Side chains at the interface between a minibinder and PyrR

The starting design is a helical minibinder of 65 residues, modelled against the bifunctional protein PyrR from Bacillota. All structures and binding effects described here come from computation, and only experiments could confirm them.

Target sequence: MQKIKAEIMDEKGMCRATARISYEIVERNHGTANVCIIGIRRRGAVIAARIAEKLADIEGAPVSTGFLDITLYRDDLDAKDGPARAPLGSDIPFEVTGRRVVLVDDVLFTGRSVRAAIDAIMDRGRPERVQLAVLIDRGHRELPISPDFVGKNVPTSQNETVAVRVTEFDGENRVVICENGGKA

Starting binder sequence: QHKAFSEYIYELIEKKGLEEEFIKAKDNGTFEEVAEKLELDEERRKMFLAWAKVFVRRYIKKLQQ

Predicted starting complex, target first:
């Protein structure tokens, strides 16, 4: 059972953070002409889609956007147990070679999911660079991985988690800290 | 080879004859109705709704080629 301990962002706060990250992406890359956006399933893919729509509004043109399922790149031996009828792990209908990839996740924690995502991207090609955008950086890194774009830095204790809730999966838009007495 | 999620969605839209409704869904606010008619399971529905606007833009561009 997770108990909500605090609210980090309401819906407007998430929209403002998403918009700011989007403008920072344009600024740091000098536009979006060579940029592609790849979100990590599940909620990172939702955040990626929202960034992509904002980038299209800012730049007046769509940006190459996709999402990645990292199940096959984790240390988890259960990857073969994925649903046989789901043709749906990833959707990246563009080449990453020579592109500026912006990898998107909802929460940065240990960095292990990001490492797995980078492995998956490198199997597809050789990007010019990979940048990292996260809505929340909660600390507790176990790898030398830093985000290039951050919605909010929220240092947490070991017994706290950050939950990014999105309408598509959770019926609401908000970011909360939960006290993690156990797994949900 | 694994089919991309968007290609699965486009094939299903065409199989069920939902092309015009899908293309108009952003303007009409009807993506949830399209998802229901596609009869997607819960996980696929959530991903479809998250990506629907992007998928429509890609689909329209694909038709122009």
């Amino acid at each position: 059972m997770q108990k909500i301990k605090a609210e980090i962002m309401d819906e407007k706060g998430m929209c403002r953070a998403t918009a700011r990250i989007s403008y920072e992406i344009v600024e740091r890359n000098h536009g979006t002409a060579n940029v592609c956006i790849i979100g990590i399933r599940r909620r990172g893919a939702v955040i990626a889609a929202r960034i992509a729509e904002k980038l299209a509004d800012i730049e007046g043109a769509p940006v190459s956007t996709g999402f990645l399922d990292i199940t096959l790149y984790r240390d988890d031996l259960d990857a073969k147990d994925g649903p046989a009828r789901a043709p749906l792990g990833s959707d990246i209908p563009f080449e990453v070679t020579g592109r500026r990839v912006v990898l998107v996740d909802d929460v940065l924690f240990t960095g292990r999911s990001v490492r797995a995502a980078i492995d998956a991207i490198m199997d597809r090609g050789r990007p010019e660079r990979v940048q990292l955008a996260v809505l929340i950086d909660r600390g507790h890194r176990e790898l030398p991985i830093s985000p290039d774009f951050v919605g909010k830095n929220v240092p947490t204790s070991q017994n706290e988690t950050v939950a990014v809730r999105v309408t598509e999966f959770d019926g609401e838009n908000r970011v909360v800290i939960c006290e993690n007495g156990g797994k949900a | 080879q694994h089919k991309a999620f968007s290609e699965y969605i486009y094939e299903l839209i065409e199989k069920k004859g939902l092309e015009e409704e899908f293309i108009k869904a952003k303007d009409n606010g009807t993506f949830e109705e399209v998802a229901e008619k596609l009869e997607l399971d819960e996980e696929r529905r959530k991903m479809f709704l998250a990506w629907a606007k992007v998928f429509v833009r890609r689909y329209i561009k694909k038709l122009q080629q």

The binder's fourth helix lies across the target. Its Met47 touches target Arg41, Phe67 and Phe169, and its Trp51 spans a target helix (Ala45, Ala49) and strand (Thr65 to Phe67). Binder Glu43 and Arg58 form salt bridges with target Arg42 and Asp91, respectively, while the start of the first helix meets the target loop carrying Leu88 and Asp91. Each candidate is compared with the reference, meaning the best design so far, which is initially the starting design.

Is the predicted effect of Lys53→Gln on affinity positive, negative, or null? Strongly negative. In the reference, this lysine of the fourth helix rests against target Glu53, while the glutamine candidate has no reliable placement on the target. Glutamine is polar but uncharged, so it may give up a useful attraction to the glutamate.

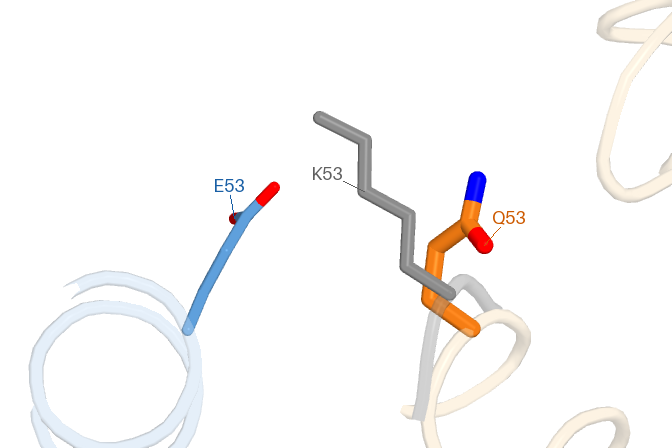
Binder Lys53→Gln beside target Glu53, with the old side chain in gray, the new one in orange and target residues in blue. These views use one predicted model apiece and draw its polar contacts as dashes; only those that persist from model to model count as bonds in the text.

Does the Met47→Lys candidate gain or lose predicted affinity compared with the reference? It loses a great deal. Methionine fits against target Arg41, Phe67 and Phe169, and with lysine the model cannot settle on a bound arrangement. The two side chains are similarly long and flexible, but lysine probably pays for bringing a positive charge between aromatic rings and next to an arginine.

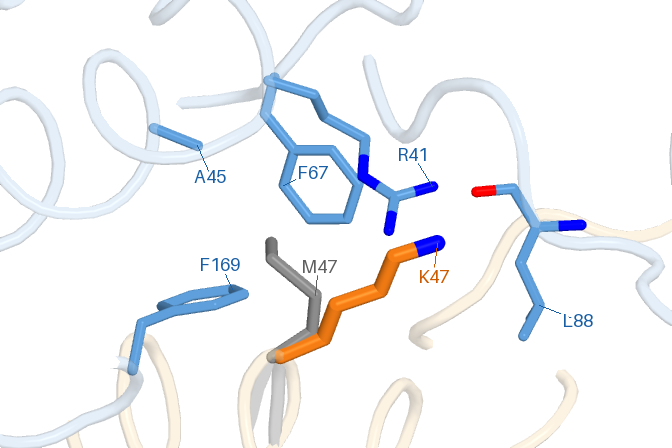
Binder Met47→Lys, overlaid on the reference pose, with target Arg41, Ala45, Phe67, Leu88 and Phe169.

Were the binder to carry Lys53→Ala, how would it fare in the model? Likely far worse than the reference. The lysine's contact with target Glu53 gives way to an uncertain complex. Alanine favors helices and is too small to crowd anything, so this result, together with the glutamine one, suggests that the lysine's charge or reach matters.

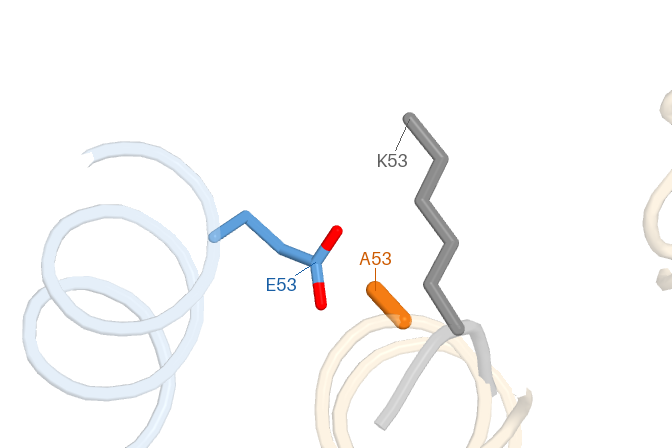
Binder Lys53→Ala, overlaid on the reference pose, near target Glu53.

In the computational model, does Phe55→Leu tighten or loosen the complex? It loosens it greatly, and no dependable pose emerges. This phenylalanine in the fourth helix only grazes target Phe67 and Asp91, so direct contacts hardly explain the result. Its ring may support the binder's own packing in a way that the smaller, branched leucine cannot.

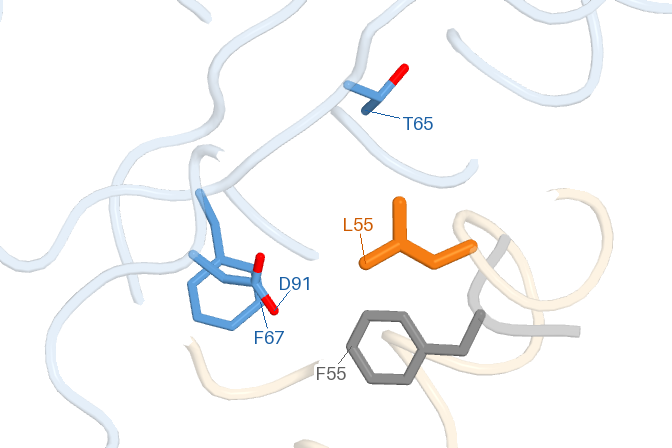
Binder Phe55→Leu, overlaid on the reference pose, with target Thr65, Phe67 and Asp91.

Is Glu43→Met predicted to be a gain-of-affinity substitution? No, it sharply reduces computed affinity. The glutamate forms a salt bridge with target Arg42, whereas the methionine candidate cannot be placed with confidence. A neutral side chain presumably leaves this positively charged part of the target, which also includes Arg41, without a complementary charge.

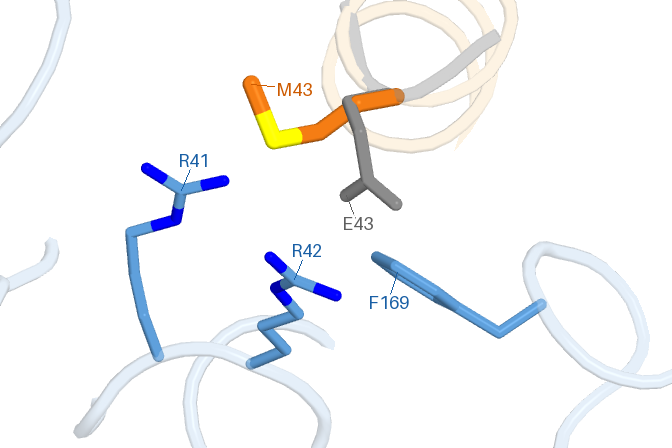
Binder Glu43→Met, overlaid on the reference pose, with target Arg41, Arg42 and Phe169.

Is the Phe55→Tyr candidate predicted to improve on the reference? No, it is a step backward. Where phenylalanine merely brushes the target, the added hydroxyl makes a hydrogen bond to target Asp91. However, binder Phe5 and Tyr8 both lose contact with target Leu88. Accommodating the hydroxyl may shift the first helix, costing more than the new bond provides.

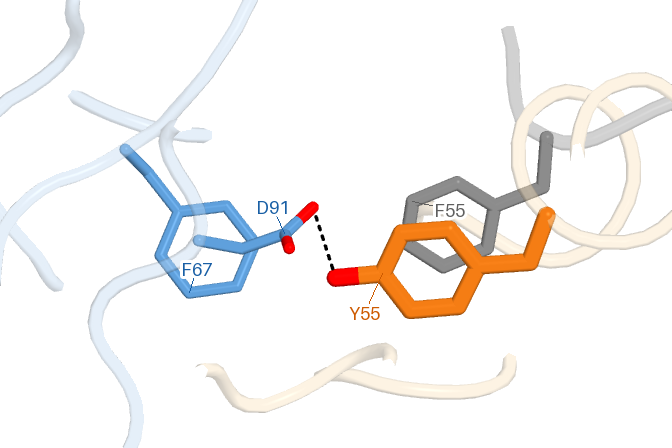
Binder Phe55→Tyr with target Phe67 and Asp91.

Is the computed effect of Ala50→Glu on affinity positive, negative, or null? Negative, by a wide margin. This alanine in the fourth helix sits against target Glu168, and the glutamate candidate yields no trustworthy complex. A longer side chain may not fit there, and it would also bring two negative charges together.

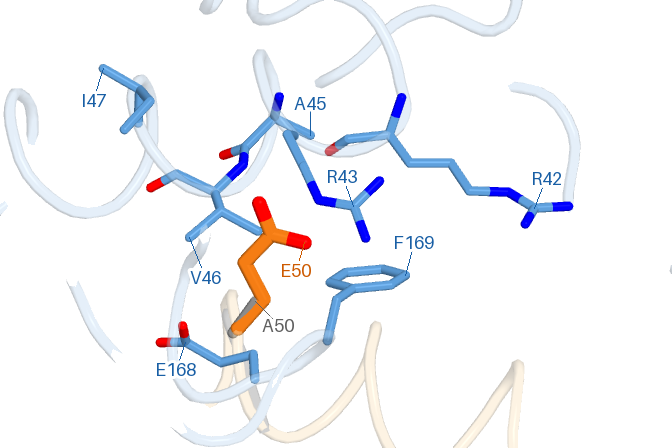
Binder Ala50→Glu, overlaid on the reference pose, with target Arg42, Arg43, Ala45, Val46, Ile47, Glu168 and Phe169.

Compared with the reference, is the Phe55→Lys candidate expected to gain or lose affinity? It is expected to lose heavily. Lysine could in principle pair with target Asp91, which the phenylalanine lightly touches, but no convincing pose appears. Of the three replacements here, only tyrosine preserves a defined complex, which suggests a need for an aromatic ring.

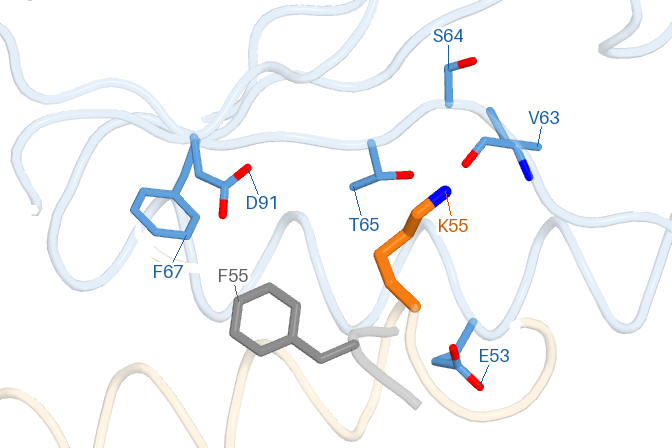
Binder Phe55→Lys, overlaid on the reference pose, with target Glu53, Val63, Ser64, Thr65, Phe67 and Asp91.

How would a binder carrying Lys46→Ala fare in the model? Likely better than the reference. Alanine touches target Glu168 and Phe169 just as lysine does. Elsewhere, binder Glu43 reaches target Leu88, binder Arg44 hydrogen-bonds to the backbone of target Ala86, and binder Met47 meets target Ala45, although binder Tyr8 leaves target Leu88. The smaller side chain may let the fourth helix settle more snugly. This candidate becomes the reference.

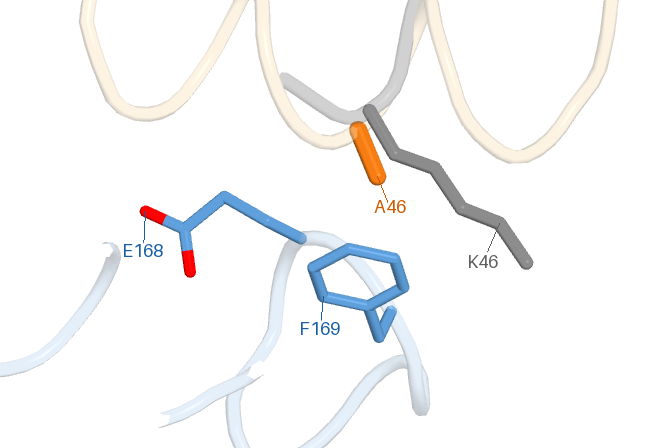
Binder Lys46→Ala with target Glu168 and Phe169.

Does Ala4→Leu tighten or loosen the modelled complex? Neither; it is about as tight as before. In the loop preceding the first helix, leucine keeps alanine's contact with target Asp91 and adds target Pro93, while binder Phe5 gains a backbone hydrogen bond to that aspartate. Yet binder Glu43 loses target Leu88, and binder Arg44 loses its bond to target Ala86. These changes appear to cancel, and Ala4 stays.

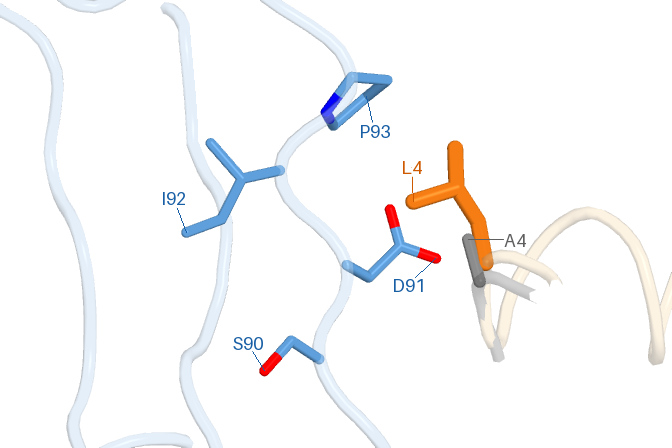
Binder Ala4→Leu with target Ser90, Asp91, Ile92 and Pro93.

Is His2→Asn a gain-of-affinity substitution in the model? No, it reduces predicted affinity. Near the binder's amino terminus, histidine leans on target Pro87, whereas asparagine finds no lasting partner. A flat ring can lie against proline, and the smaller amide probably offers too little surface to do the same.

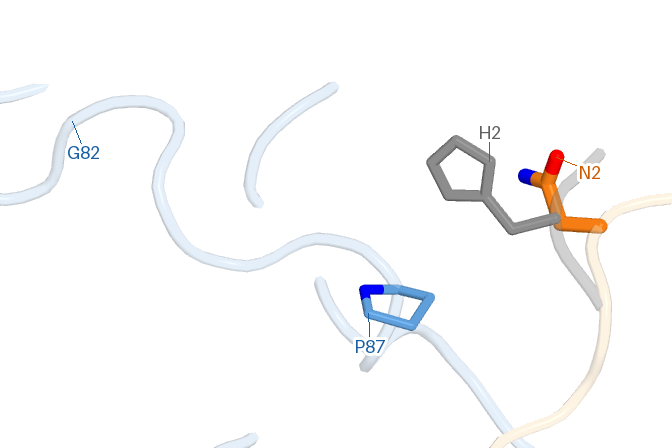
Binder His2→Asn with target Gly82 and Pro87.

Would Arg44→Tyr be a predicted improvement on the reference? No, a setback. This arginine in the fourth helix lies against target Ala86 and Leu88 and hydrogen-bonds to the backbone of the former. Tyrosine retains the bond and the leucine contact but no longer packs against the alanine. Its rigid ring may adapt less well to the target loop.

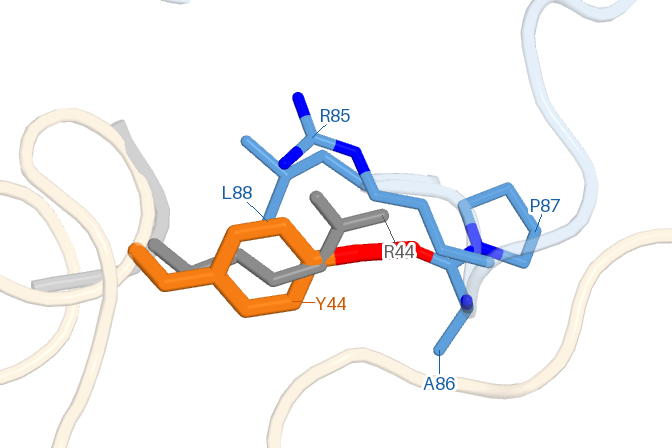
Binder Arg44→Tyr with target Arg85, Ala86, Pro87 and Leu88.

Is the modelled effect of Arg44→Gln on affinity positive, negative, or null? Essentially null. Glutamine keeps the contact with target Leu88 but gives up both interactions with target Ala86. Those interactions therefore seem dispensable, and lost packing on that alanine cannot alone explain the tyrosine result. A flexible polar side chain may be enough here. The reference keeps Arg44.

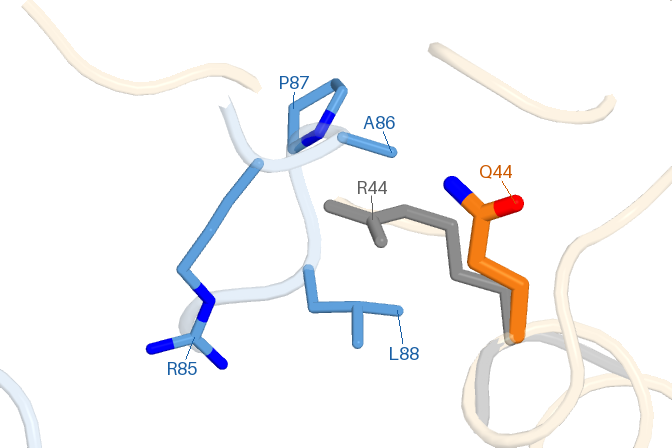
Binder Arg44→Gln with target Arg85, Ala86, Pro87 and Leu88.

Does the Phe5→Leu candidate gain or lose computed affinity relative to the reference? It gains affinity. In the first helix, phenylalanine touches target Phe67 and Leu88. Leucine keeps only the first of these contacts but adds a backbone hydrogen bond to target Asp91, while binder Arg44 loses its bond to target Ala86. A more compact hydrophobic group may help the main chain approach the aspartate. The substitution joins Ala46 in the new reference.

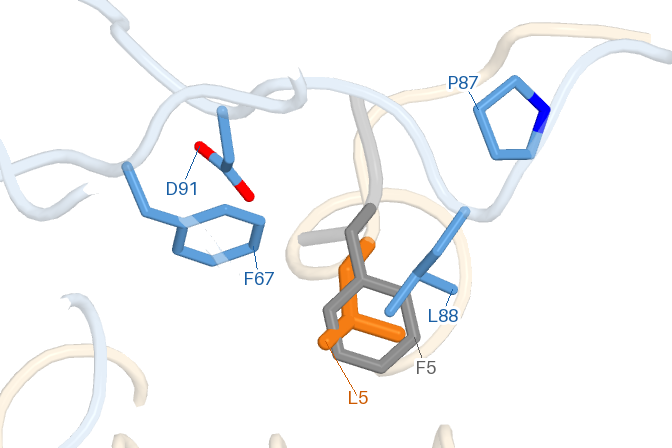
Binder Phe5→Leu with target Phe67, Pro87, Leu88 and Asp91.

With Ser6→Asn, how would the binder be expected to fare? Likely much worse than the reference. Serine hydrogen-bonds to target Asp91 through both backbone and side chain. Asparagine makes only glancing contact, and binder Ala4 also comes away from the aspartate. The short hydroxyl seems to provide a geometry that the longer amide cannot reproduce, even though both can donate hydrogen bonds.

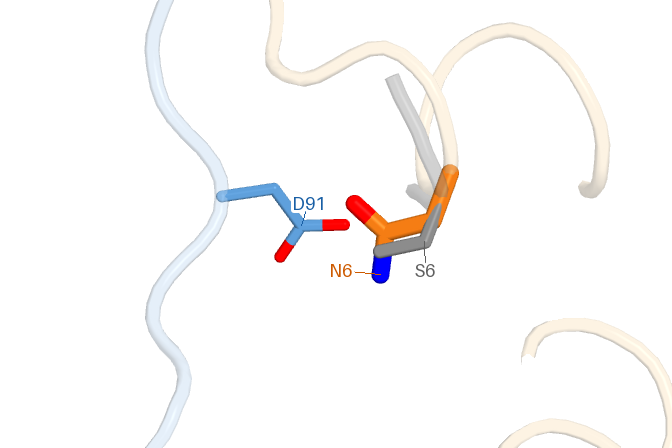
Binder Ser6→Asn beside target Asp91.

In the model, does Ala50→Val tighten or loosen the complex? It loosens it considerably. Valine touches target Val46 and Glu168, as alanine does in the current reference, but the surroundings rearrange. Binder Ala46 loses target Glu168, binder Met47 loses target Ala45, and the salt bridge to target Glu53 passes from binder Arg57 to binder Lys53. New contacts from binder His2 to target Gly89 and binder Trp51 to target Ala45 do not compensate. The branched side chain probably wedges the helix out of position.

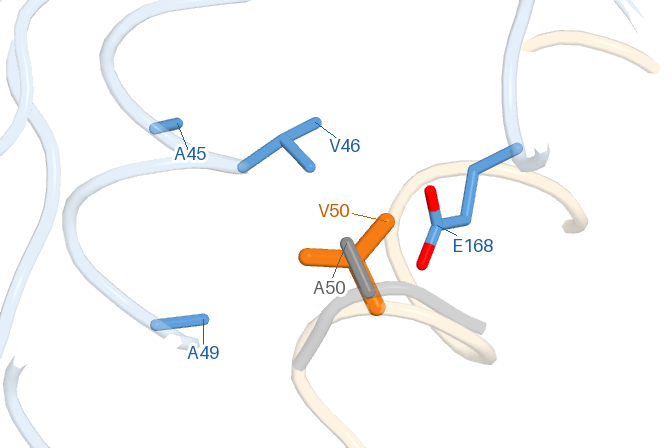
Binder Ala50→Val with target Ala45, Val46, Ala49 and Glu168.

Is Ala50→Glu a predicted gain-of-affinity substitution now that the binder carries Leu5 and Ala46? No, computed affinity again falls steeply. Alanine's fit against target Val46 and Glu168 is replaced by a complex the model cannot define. Since neutral valine also fares badly, size is the likely shared problem, with charge repulsion possibly adding to it.

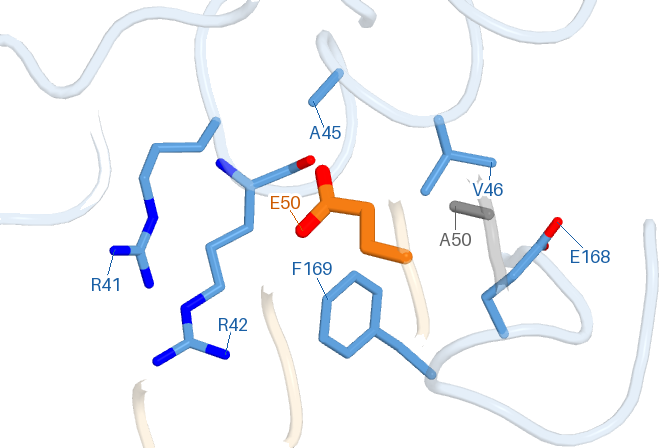
Binder Ala50→Glu, overlaid on the reference pose, with target Arg41, Arg42, Ala45, Val46, Glu168 and Phe169.

Is the Trp51→Phe candidate predicted to be an improvement on the reference? Yes, an improvement. Tryptophan covers target Ala49, Thr65, Gly66 and Phe67 and hydrogen-bonds to the backbone of target Ala45. Phenylalanine cannot make that bond, but it packs against all of these residues, and binder Val54 now reaches target Thr65. The smaller ring apparently sits better between the target's helix and strand. The substitution is kept.

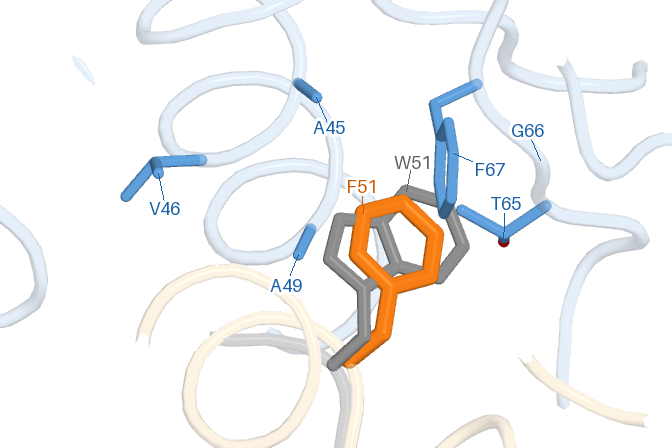
Binder Trp51→Phe with target Ala45, Val46, Ala49, Thr65, Gly66 and Phe67.

The best design overall combines Lys46→Ala, Phe5→Leu and Trp51→Phe. It is predicted to bind far better than the starting design, with a confidently modelled interface in which binder Leu5 touches both target Phe67 and Leu88.

Final binder sequence: QHKALSEYIYELIEKKGLEEEFIKAKDNGTFEEVAEKLELDEERRAMFLAFAKVFVRRYIKKLQQ

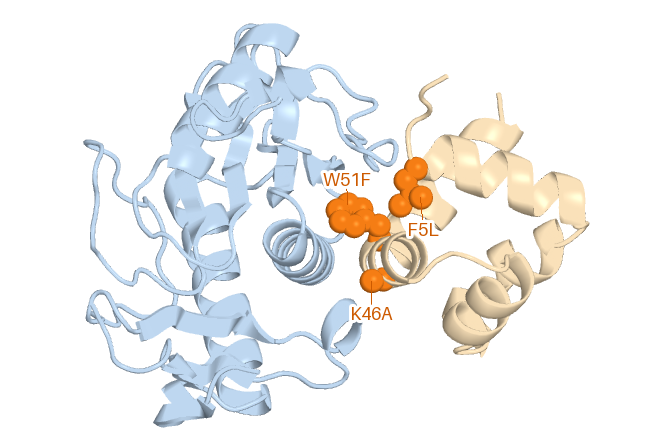
The whole final complex, with the target in pale blue, the binder in pale orange and the side chains that differ from the start as orange spheres.

For this target, the predictions favor a closely fitted hydrophobic center, with binder Leu5, Met47 and Phe51 gathered around target Phe67. Alanine suits binder positions 46 and 50, facing the region of target Glu168. All three retained substitutions make a side chain smaller, but the preference is local, since binder position 55 does best with phenylalanine and position 2 prefers histidine to asparagine.

Around that center, the predictions favor specific polar partners: binder Glu43 for target Arg41 and Arg42, binder Lys53 and Arg57 for target Glu53, and binder Ser6 and Arg58 for target Asp91, although neither of these binder arginines is varied. Binder position 4 tolerates alanine or leucine, and position 44 arginine or glutamine. The models argue against lysine at binder position 47, added bulk at 50, removal of the charge at 43 or 53, asparagine at 6, and tyrosine at 44 or 55, where a hydrogen bond does not make up for an apparently poorer fit.